Student: The target is TsaE, a tRNA threonylcarbamoyladenosine biosynthesis protein from Bacteroidota, with this sequence: MFESSKDWKVKKLEDWNIVAVEILKHFPEQKIFALYGEMGVGKTTLVKSFCKALGVTEEAVSPTFSLVNEYKVQPHPKSLSQREGLEYSDKIYHFDLYRLKNAEELLDIGFEEYLADDAFCFIEWPELAEPFLPSSAVNLRLELSDEENSRTIKTD

The starting design is a 67-residue minibinder: SEEEIKEELREALEEYRGLSPEDRKKVLALIRKEIEKLPSPDWREAILEQDKILIKVIRRYVKENLQ

Predicted structure:
Amino acid sequence: MFESSKDWKVKKLEDWNIVAVEILKHFPEQKIFALYGEMGVGKTTLVKSFCKALGVTEEAVSPTFSLVNEYKVQPHPKSLSQREGLEYSDKIYHFDLYRLKNAEELLDIGFEEYLADDAFCFIEWPELAEPFLPSSAVNLRLELSDEENSRTIKTD
Amino acid sequence: SEEEIKEELREALEEYRGLSPEDRKKVLALIRKEIEKLPSPDWREAILEQDKILIKVIRRYVKENLQ
């Protein structure tokens, strides 16, 4: 009956890839992920790990200058989507809204069309975009932990 | 309240989605003009003011240009 919240811990660099897979498997039907957290906490690193888990072959970089990057996904025989039964998509959209000046810019790029495109969407700095997100969107809150260089990732 | 503004914005965005591409461009131009009148603060501190602008412009446009 009680909503189960979930925490993931990242203590070292290789944990990011493990945690990314665990998060995707925890939300097997969800494709829209909003990433909250201060600069430098690891949001872009987590997106890179999500992309790797989903079979992206190109290096993911923050789209700060263009607001959004699109990555093509080709099912790889050893990809996690093929092996782990994760939801498949041809495309991944990575948004970084840190430099967004106003909500008009989201409308101008057609943000809602990206959300409707049946593709994974990973959204950094999602605060201005919150009214656009469906109720099914997964909220991930990244926080620095008391332990050296560790992070906690929580879901709502 | 903040929750009321967010809910009103969701409703206004539904109306915006019903606009033709031509009407959407006109609405965006009007929104830009209104946002330019604000001081240029950090958007994170002015999110609600921007939300109010979106609501006002979209609903006025729909009222004046659609039935």

How does it sit on the target?

Tutor: It has three helices but no reliable placement on TsaE. The structures we discuss are computed, so every effect on binding is a prediction rather than a measurement.

Student: What does I35W do in the binder's second helix?

Tutor: Predicted affinity decreases. Tryptophan adds aromatic bulk, but neither version has a dependable pose, so contacts cannot tell us why.

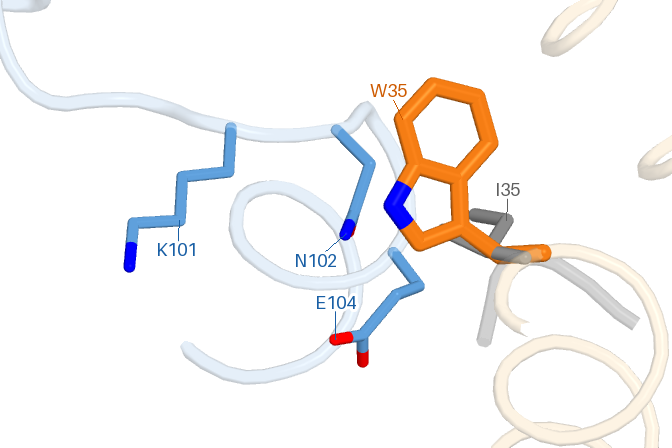
I35W near target Lys101, Asn102 and Glu104, with the old side chain gray, the new one orange and target residues blue. Dashes in these pictures mark polar contacts in a single prediction; some don't hold up in repeat predictions, and the text doesn't count them.

Student: And R10L, in the first helix?

Tutor: Predicted affinity is about the same. Trading a positive charge for a hydrophobic side chain leaves the placement unresolved.

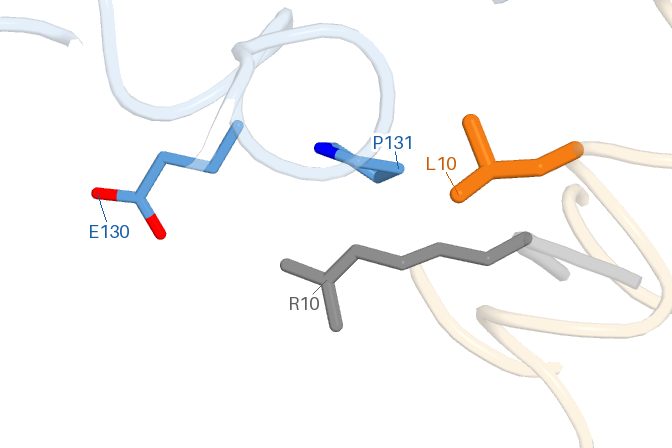
R10L with target Glu130 and Pro131.

Student: What about R24H+L28P+R44M?

Tutor: This mutant's predicted affinity decreases, still without a settled pose. It removes arginines from the second helix and the following loop. Proline may also disrupt that helix, but the effects cannot be separated.

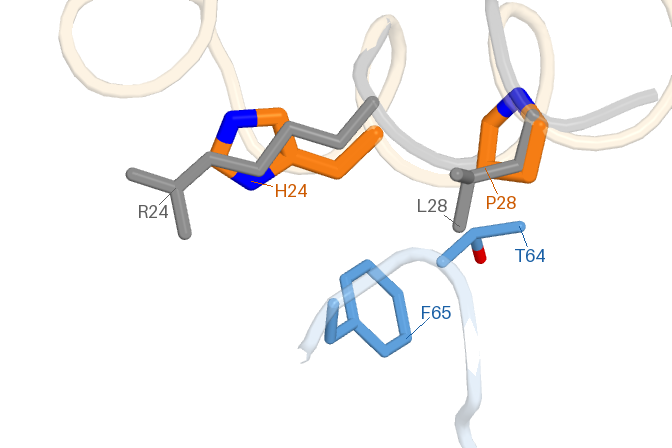
L28P and R24H with target Thr64 and Phe65, the old binder overlaid on the new pose.

Student: How does W43P fare in that loop?

Tutor: There is little change in predicted affinity. With both versions lacking a reliable pose, this says little about what the tryptophan could offer at an interface.

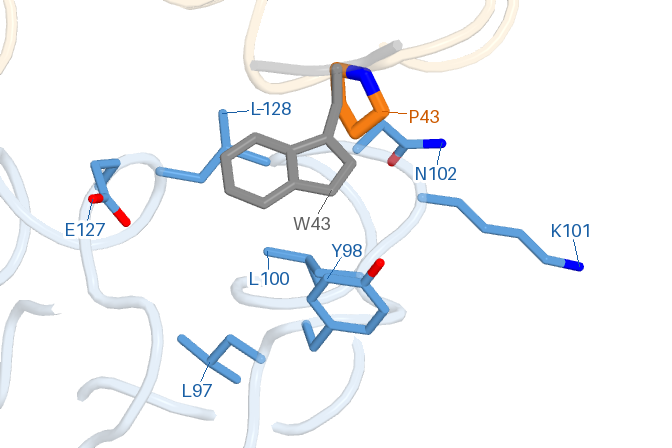
W43P with target residues including Leu97, Leu100 and Leu128.

Student: Suppose we make Y16R.

Tutor: Predicted affinity holds roughly steady. Replacing this first-helix aromatic ring with a positive charge leaves the binder's position uncertain.

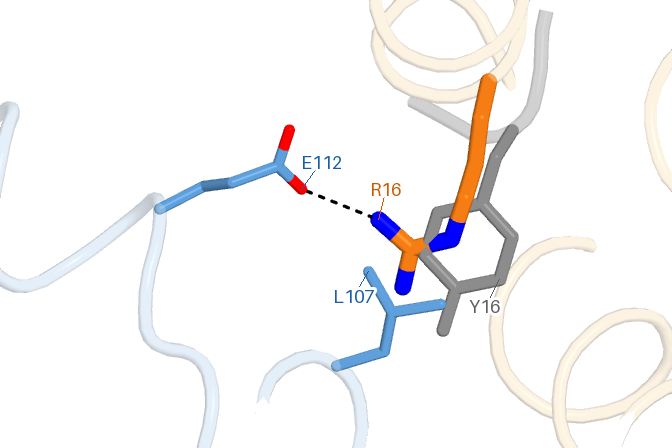
Y16R with target Leu107 and Glu112.

Student: What happens with L28E+I31V+Q50D?

Tutor: Predicted affinity decreases. The second and third helices each gain an acid, and position 31 shrinks, but there is no trustworthy pose to explain the loss.

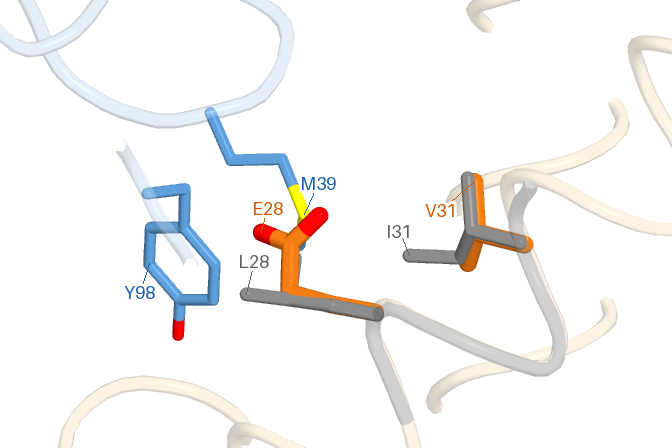
L28E and I31V with target Met39 and Tyr98, the old binder overlaid on the new pose.

Student: And R24K alone?

Tutor: Predicted affinity increases, and this mutant becomes the current lead. The binder now has a credible pose, with Lys24 on its second helix forming salt bridges to target Glu112 and Glu113. A positive charge suits that acidic pair, although arginine is positive too, so the contacts don't explain the preference for lysine.

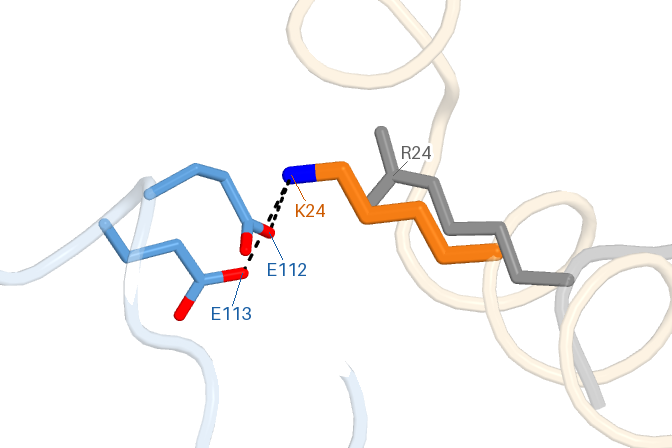
R24K with target Glu112 and Glu113.

Student: What does K24R+L28M+R32K do to the current lead?

Tutor: Predicted affinity decreases sharply, and the pose becomes unreliable again. In the lead, besides Lys24's bridges, binder Leu28 rests against target Glu104, Leu107 and Asp108, and Arg32 against Glu104. Undoing R24K is a plausible cause, but three residues change together.

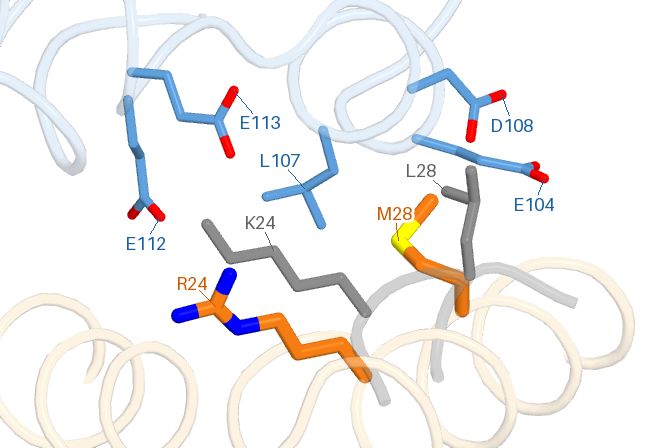
L28M and K24R with target Glu104, Leu107, Asp108, Glu112 and Glu113.

Student: What about R32K by itself?

Tutor: It leaves predicted affinity about level, so we keep Arg32. Lysine retains the charge but only grazes target Glu104. Binder Lys6 also loses its salt bridge to target Glu130, and Leu28 its contact with Asp108. This tolerance suggests the previous loss involves position 24, position 28 or the combination.

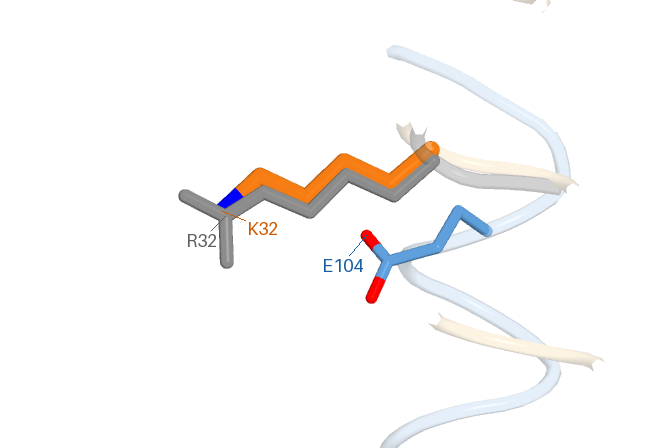
R32K with target Glu104.

Student: How about R44F?

Tutor: We see a large decrease in predicted affinity. The binder's loop residue Arg44 hydrogen-bonds to the backbone of target Tyr98. A phenylalanine side chain cannot do that, which may be why the mutant has no dependable pose.

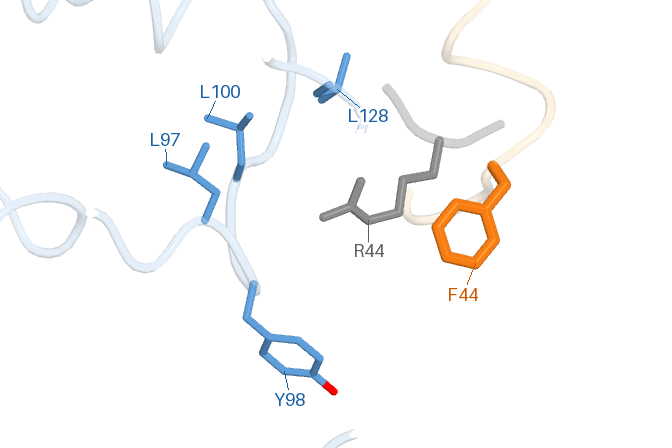
R44F with target Leu97, Tyr98, Leu100 and Leu128.

Student: What comes of L9A+E22A+E34D?

Tutor: Predicted affinity increases, and all three mutations join the current lead. In the first helix, Ala9 touches target Pro131 as leucine did, while second-helix positions 22 and 34 make no consistent contact before or after. Binder Gln50 gains packing against target Leu128. A smaller residue 9 might let the binder settle better, but no single mutation can take the credit.

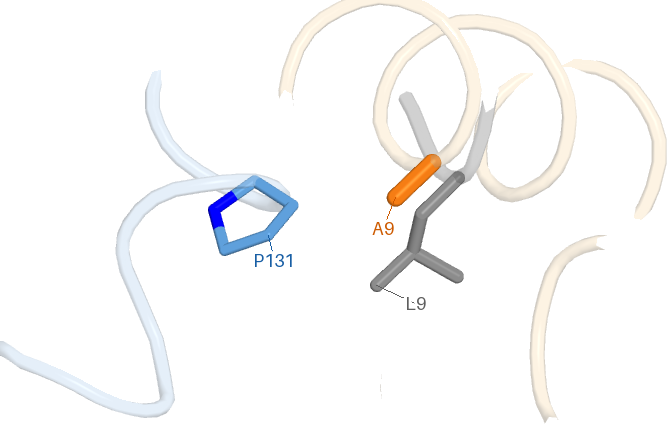
L9A with target Pro131.

Student: And D51W, in the third helix?

Tutor: Predicted affinity increases substantially, making this the current lead. Asp51 only brushes target Pro131, whereas Trp51 lies against Glu130 and Pro131 and hydrogen-bonds to the Leu128 backbone. Tryptophan offers a broad ring and an NH donor, and removing an acid near Glu130 probably helps.

Binder Lys6 also gains contact with target Pro131, and Trp43 a hydrogen bond to the Leu97 backbone. These accompany some losses: binder Tyr16 and Arg17 stop packing against target Glu112, and Ile47 against Glu127.

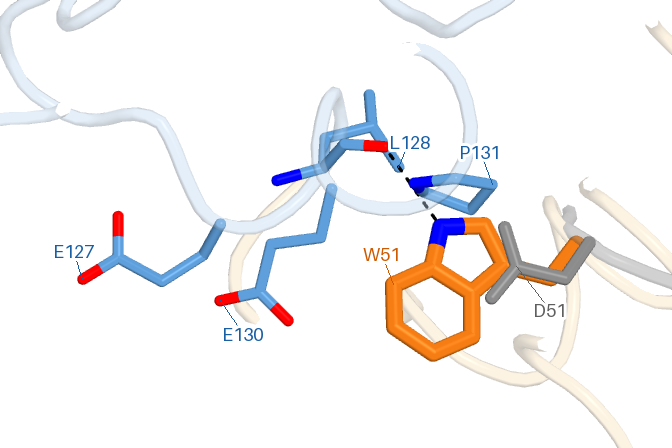
D51W with target Glu127, Leu128, Glu130 and Pro131.

Student: What does L54S do, one turn further along?

Tutor: It decreases predicted affinity. Leu54 sits against target Ala103, but with serine the pose shifts. Ser54 meets target Pro131 and Phe132, hydrogen-bonding to the proline's backbone, and binder Trp51 reaches Leu107 and Phe132. Meanwhile, binder Ile35 leaves target Asn102, and Trp43 loses its Leu97 hydrogen bond and Leu100 packing. The new contacts apparently don't repay those losses.

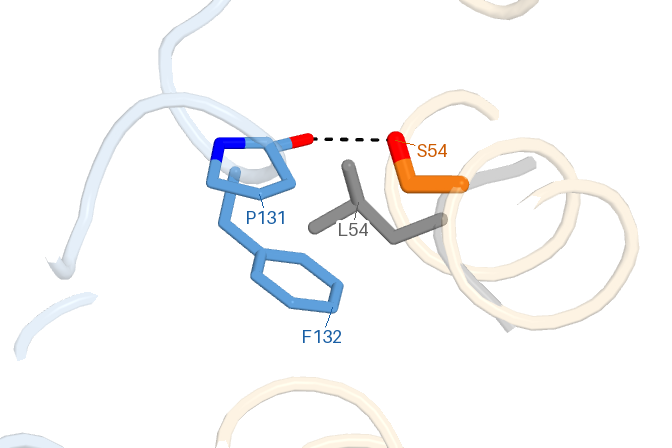
L54S with target Pro131 and Phe132, the old binder overlaid on the new pose.

Student: How does A9L+L13V+W43F compare?

Tutor: Predicted affinity decreases steeply. Binder Trp43 hydrogen-bonds to the backbones of target Leu97 and Leu100 and nestles against Leu100, Lys101, Glu127 and Leu128. Phenylalanine, smaller and without the ring NH, keeps only Leu128.

In the first helix, Leu9 still touches target Pro131, while Val13 keeps Phe132 but trades Pro131 for Leu107 and Glu112. Binder Arg10 gains a hydrogen bond to the Pro131 backbone, and Arg17 gains Glu112 packing and a Glu113 salt bridge. The lost loop contacts look like the main cost, though W43F is not isolated.

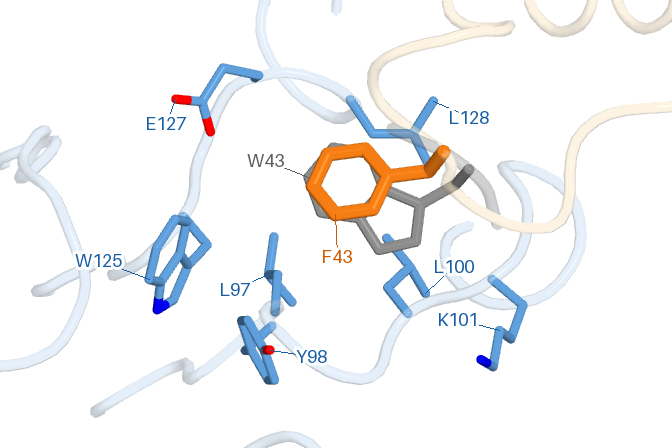
W43F with target residues including Leu97, Leu100, Lys101, Glu127 and Leu128.

Student: What about R17F+K24E+I47E?

Tutor: The decrease in predicted affinity is large. Binder Arg17 only skims target Glu112 and Ala116, while Phe17 packs against Leu107, Glu112 and Phe132. However, Glu24 loses lysine's salt bridge to Glu112 and makes no lasting contact. In the third helix, Glu47 keeps isoleucine's contact with target Leu128 but also presses against Glu127. Bringing acids to an acidic surface while removing positive charges probably outweighs the extra packing.

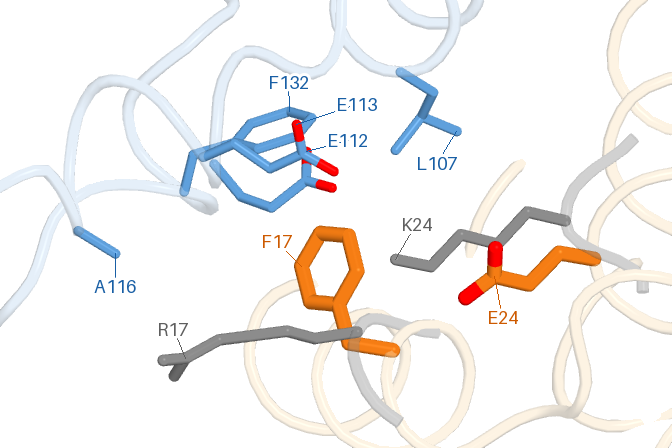
R17F and K24E with target Leu107, Glu112, Glu113, Ala116 and Phe132.

Student: And R44L?

Tutor: Here predicted affinity decreases. Arg44 both packs against target Tyr98 and hydrogen-bonds to its backbone, whereas leucine makes no stable contact. Binder Ile47 gains contact with target Glu127, apparently too little to compensate. As with phenylalanine, the likely problem is losing a long hydrogen-bond donor.

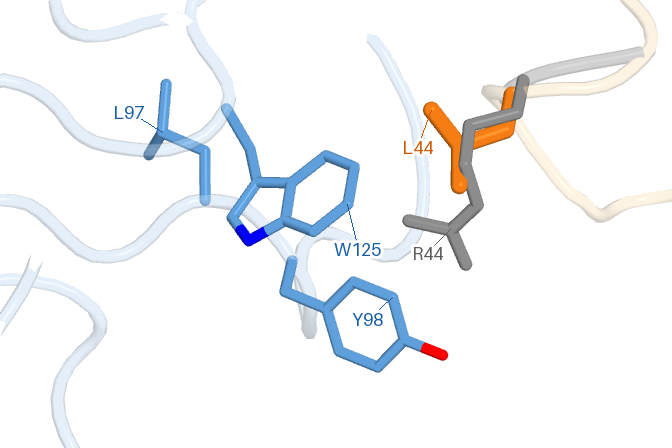
R44L with target Leu97, Tyr98 and Trp125.

Student: What happens with K6R in the first helix?

Tutor: Predicted affinity is essentially unchanged, and Lys6 stays. Arginine gives up lysine's packing against target Glu130 but keeps the salt bridge to it and the Pro131 contact. Either positive side chain seems to serve.

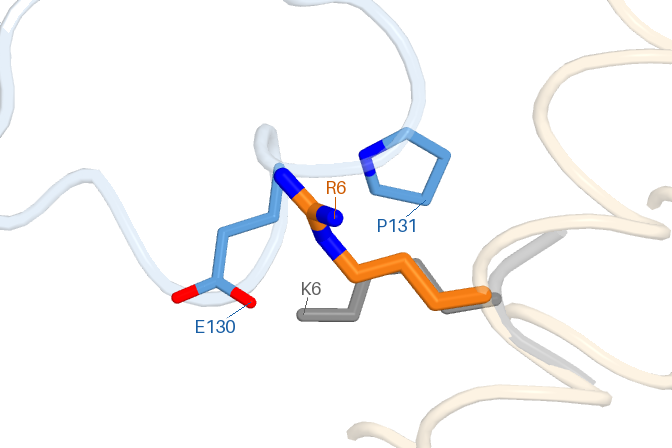
K6R with target Glu130 and Pro131.

Student: How does L54I fare?

Tutor: Predicted affinity decreases. Isoleucine keeps the contact with target Ala103 and adds Leu107. Binder Ile47 gains Glu127, and Trp51 gains Ala103 and Phe132, while Lys6 loses Pro131. These contacts don't clearly explain the decline. Since serine also falls short, leucine's particular shape may matter.

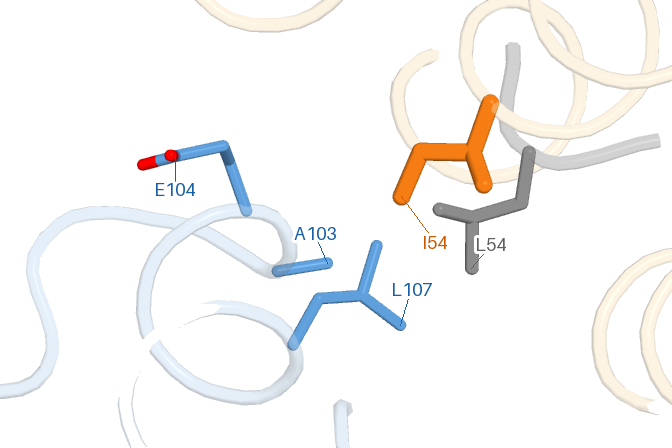
L54I with target Ala103, Glu104 and Leu107.

Student: Which design is best overall?

Tutor: The one carrying L9A+E22A+R24K+E34D+D51W. Its predicted affinity is far above the start's, and its modeled interface is well defined. Its sequence is: SEEEIKEEAREALEEYRGLSPADKKKVLALIRKDIEKLPSPDWREAILEQWKILIKVIRRYVKENLQ

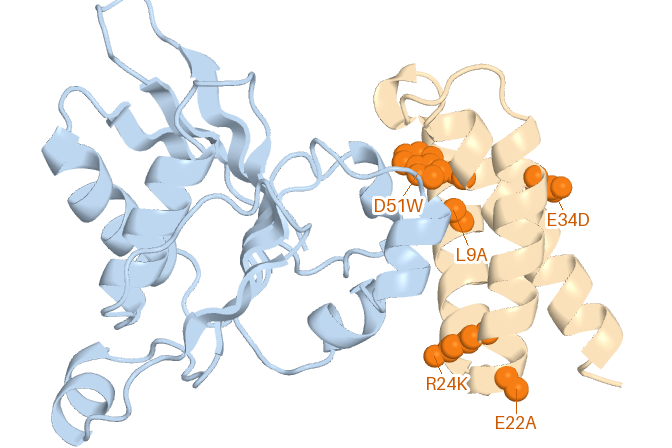
The final complex, with the target pale blue, the binder pale orange and side chains differing from the start as orange spheres.

Student: So what does this target want from a binder?

Tutor: The predictions favor hydrophobic packing flanked by positive charges. On the binder, Trp51 has the clearest support, covering target Glu130 and Pro131 and bonding to the Leu128 backbone. In the loop, they favor long or large side chains that donate hydrogen bonds to target backbone: Arg44 at Tyr98 and, less directly tested, Trp43 at Leu97 and Leu100.

For charge, they favor lysine at 24 facing target Glu112, and accept lysine or arginine at 6 and 32, near Glu130 and Glu104. For packing, they prefer Leu54 against target Ala103. The model also places binder Ala9 and Leu13 on Pro131, Tyr16 and Leu28 on Leu107, and Ile47 on Leu128, though their individual contributions remain uncertain.

The predictions argue against purely hydrophobic replacements at 44, serine or isoleucine at 54, and, more tentatively, phenylalanine at 43 or acids facing the target's glutamates.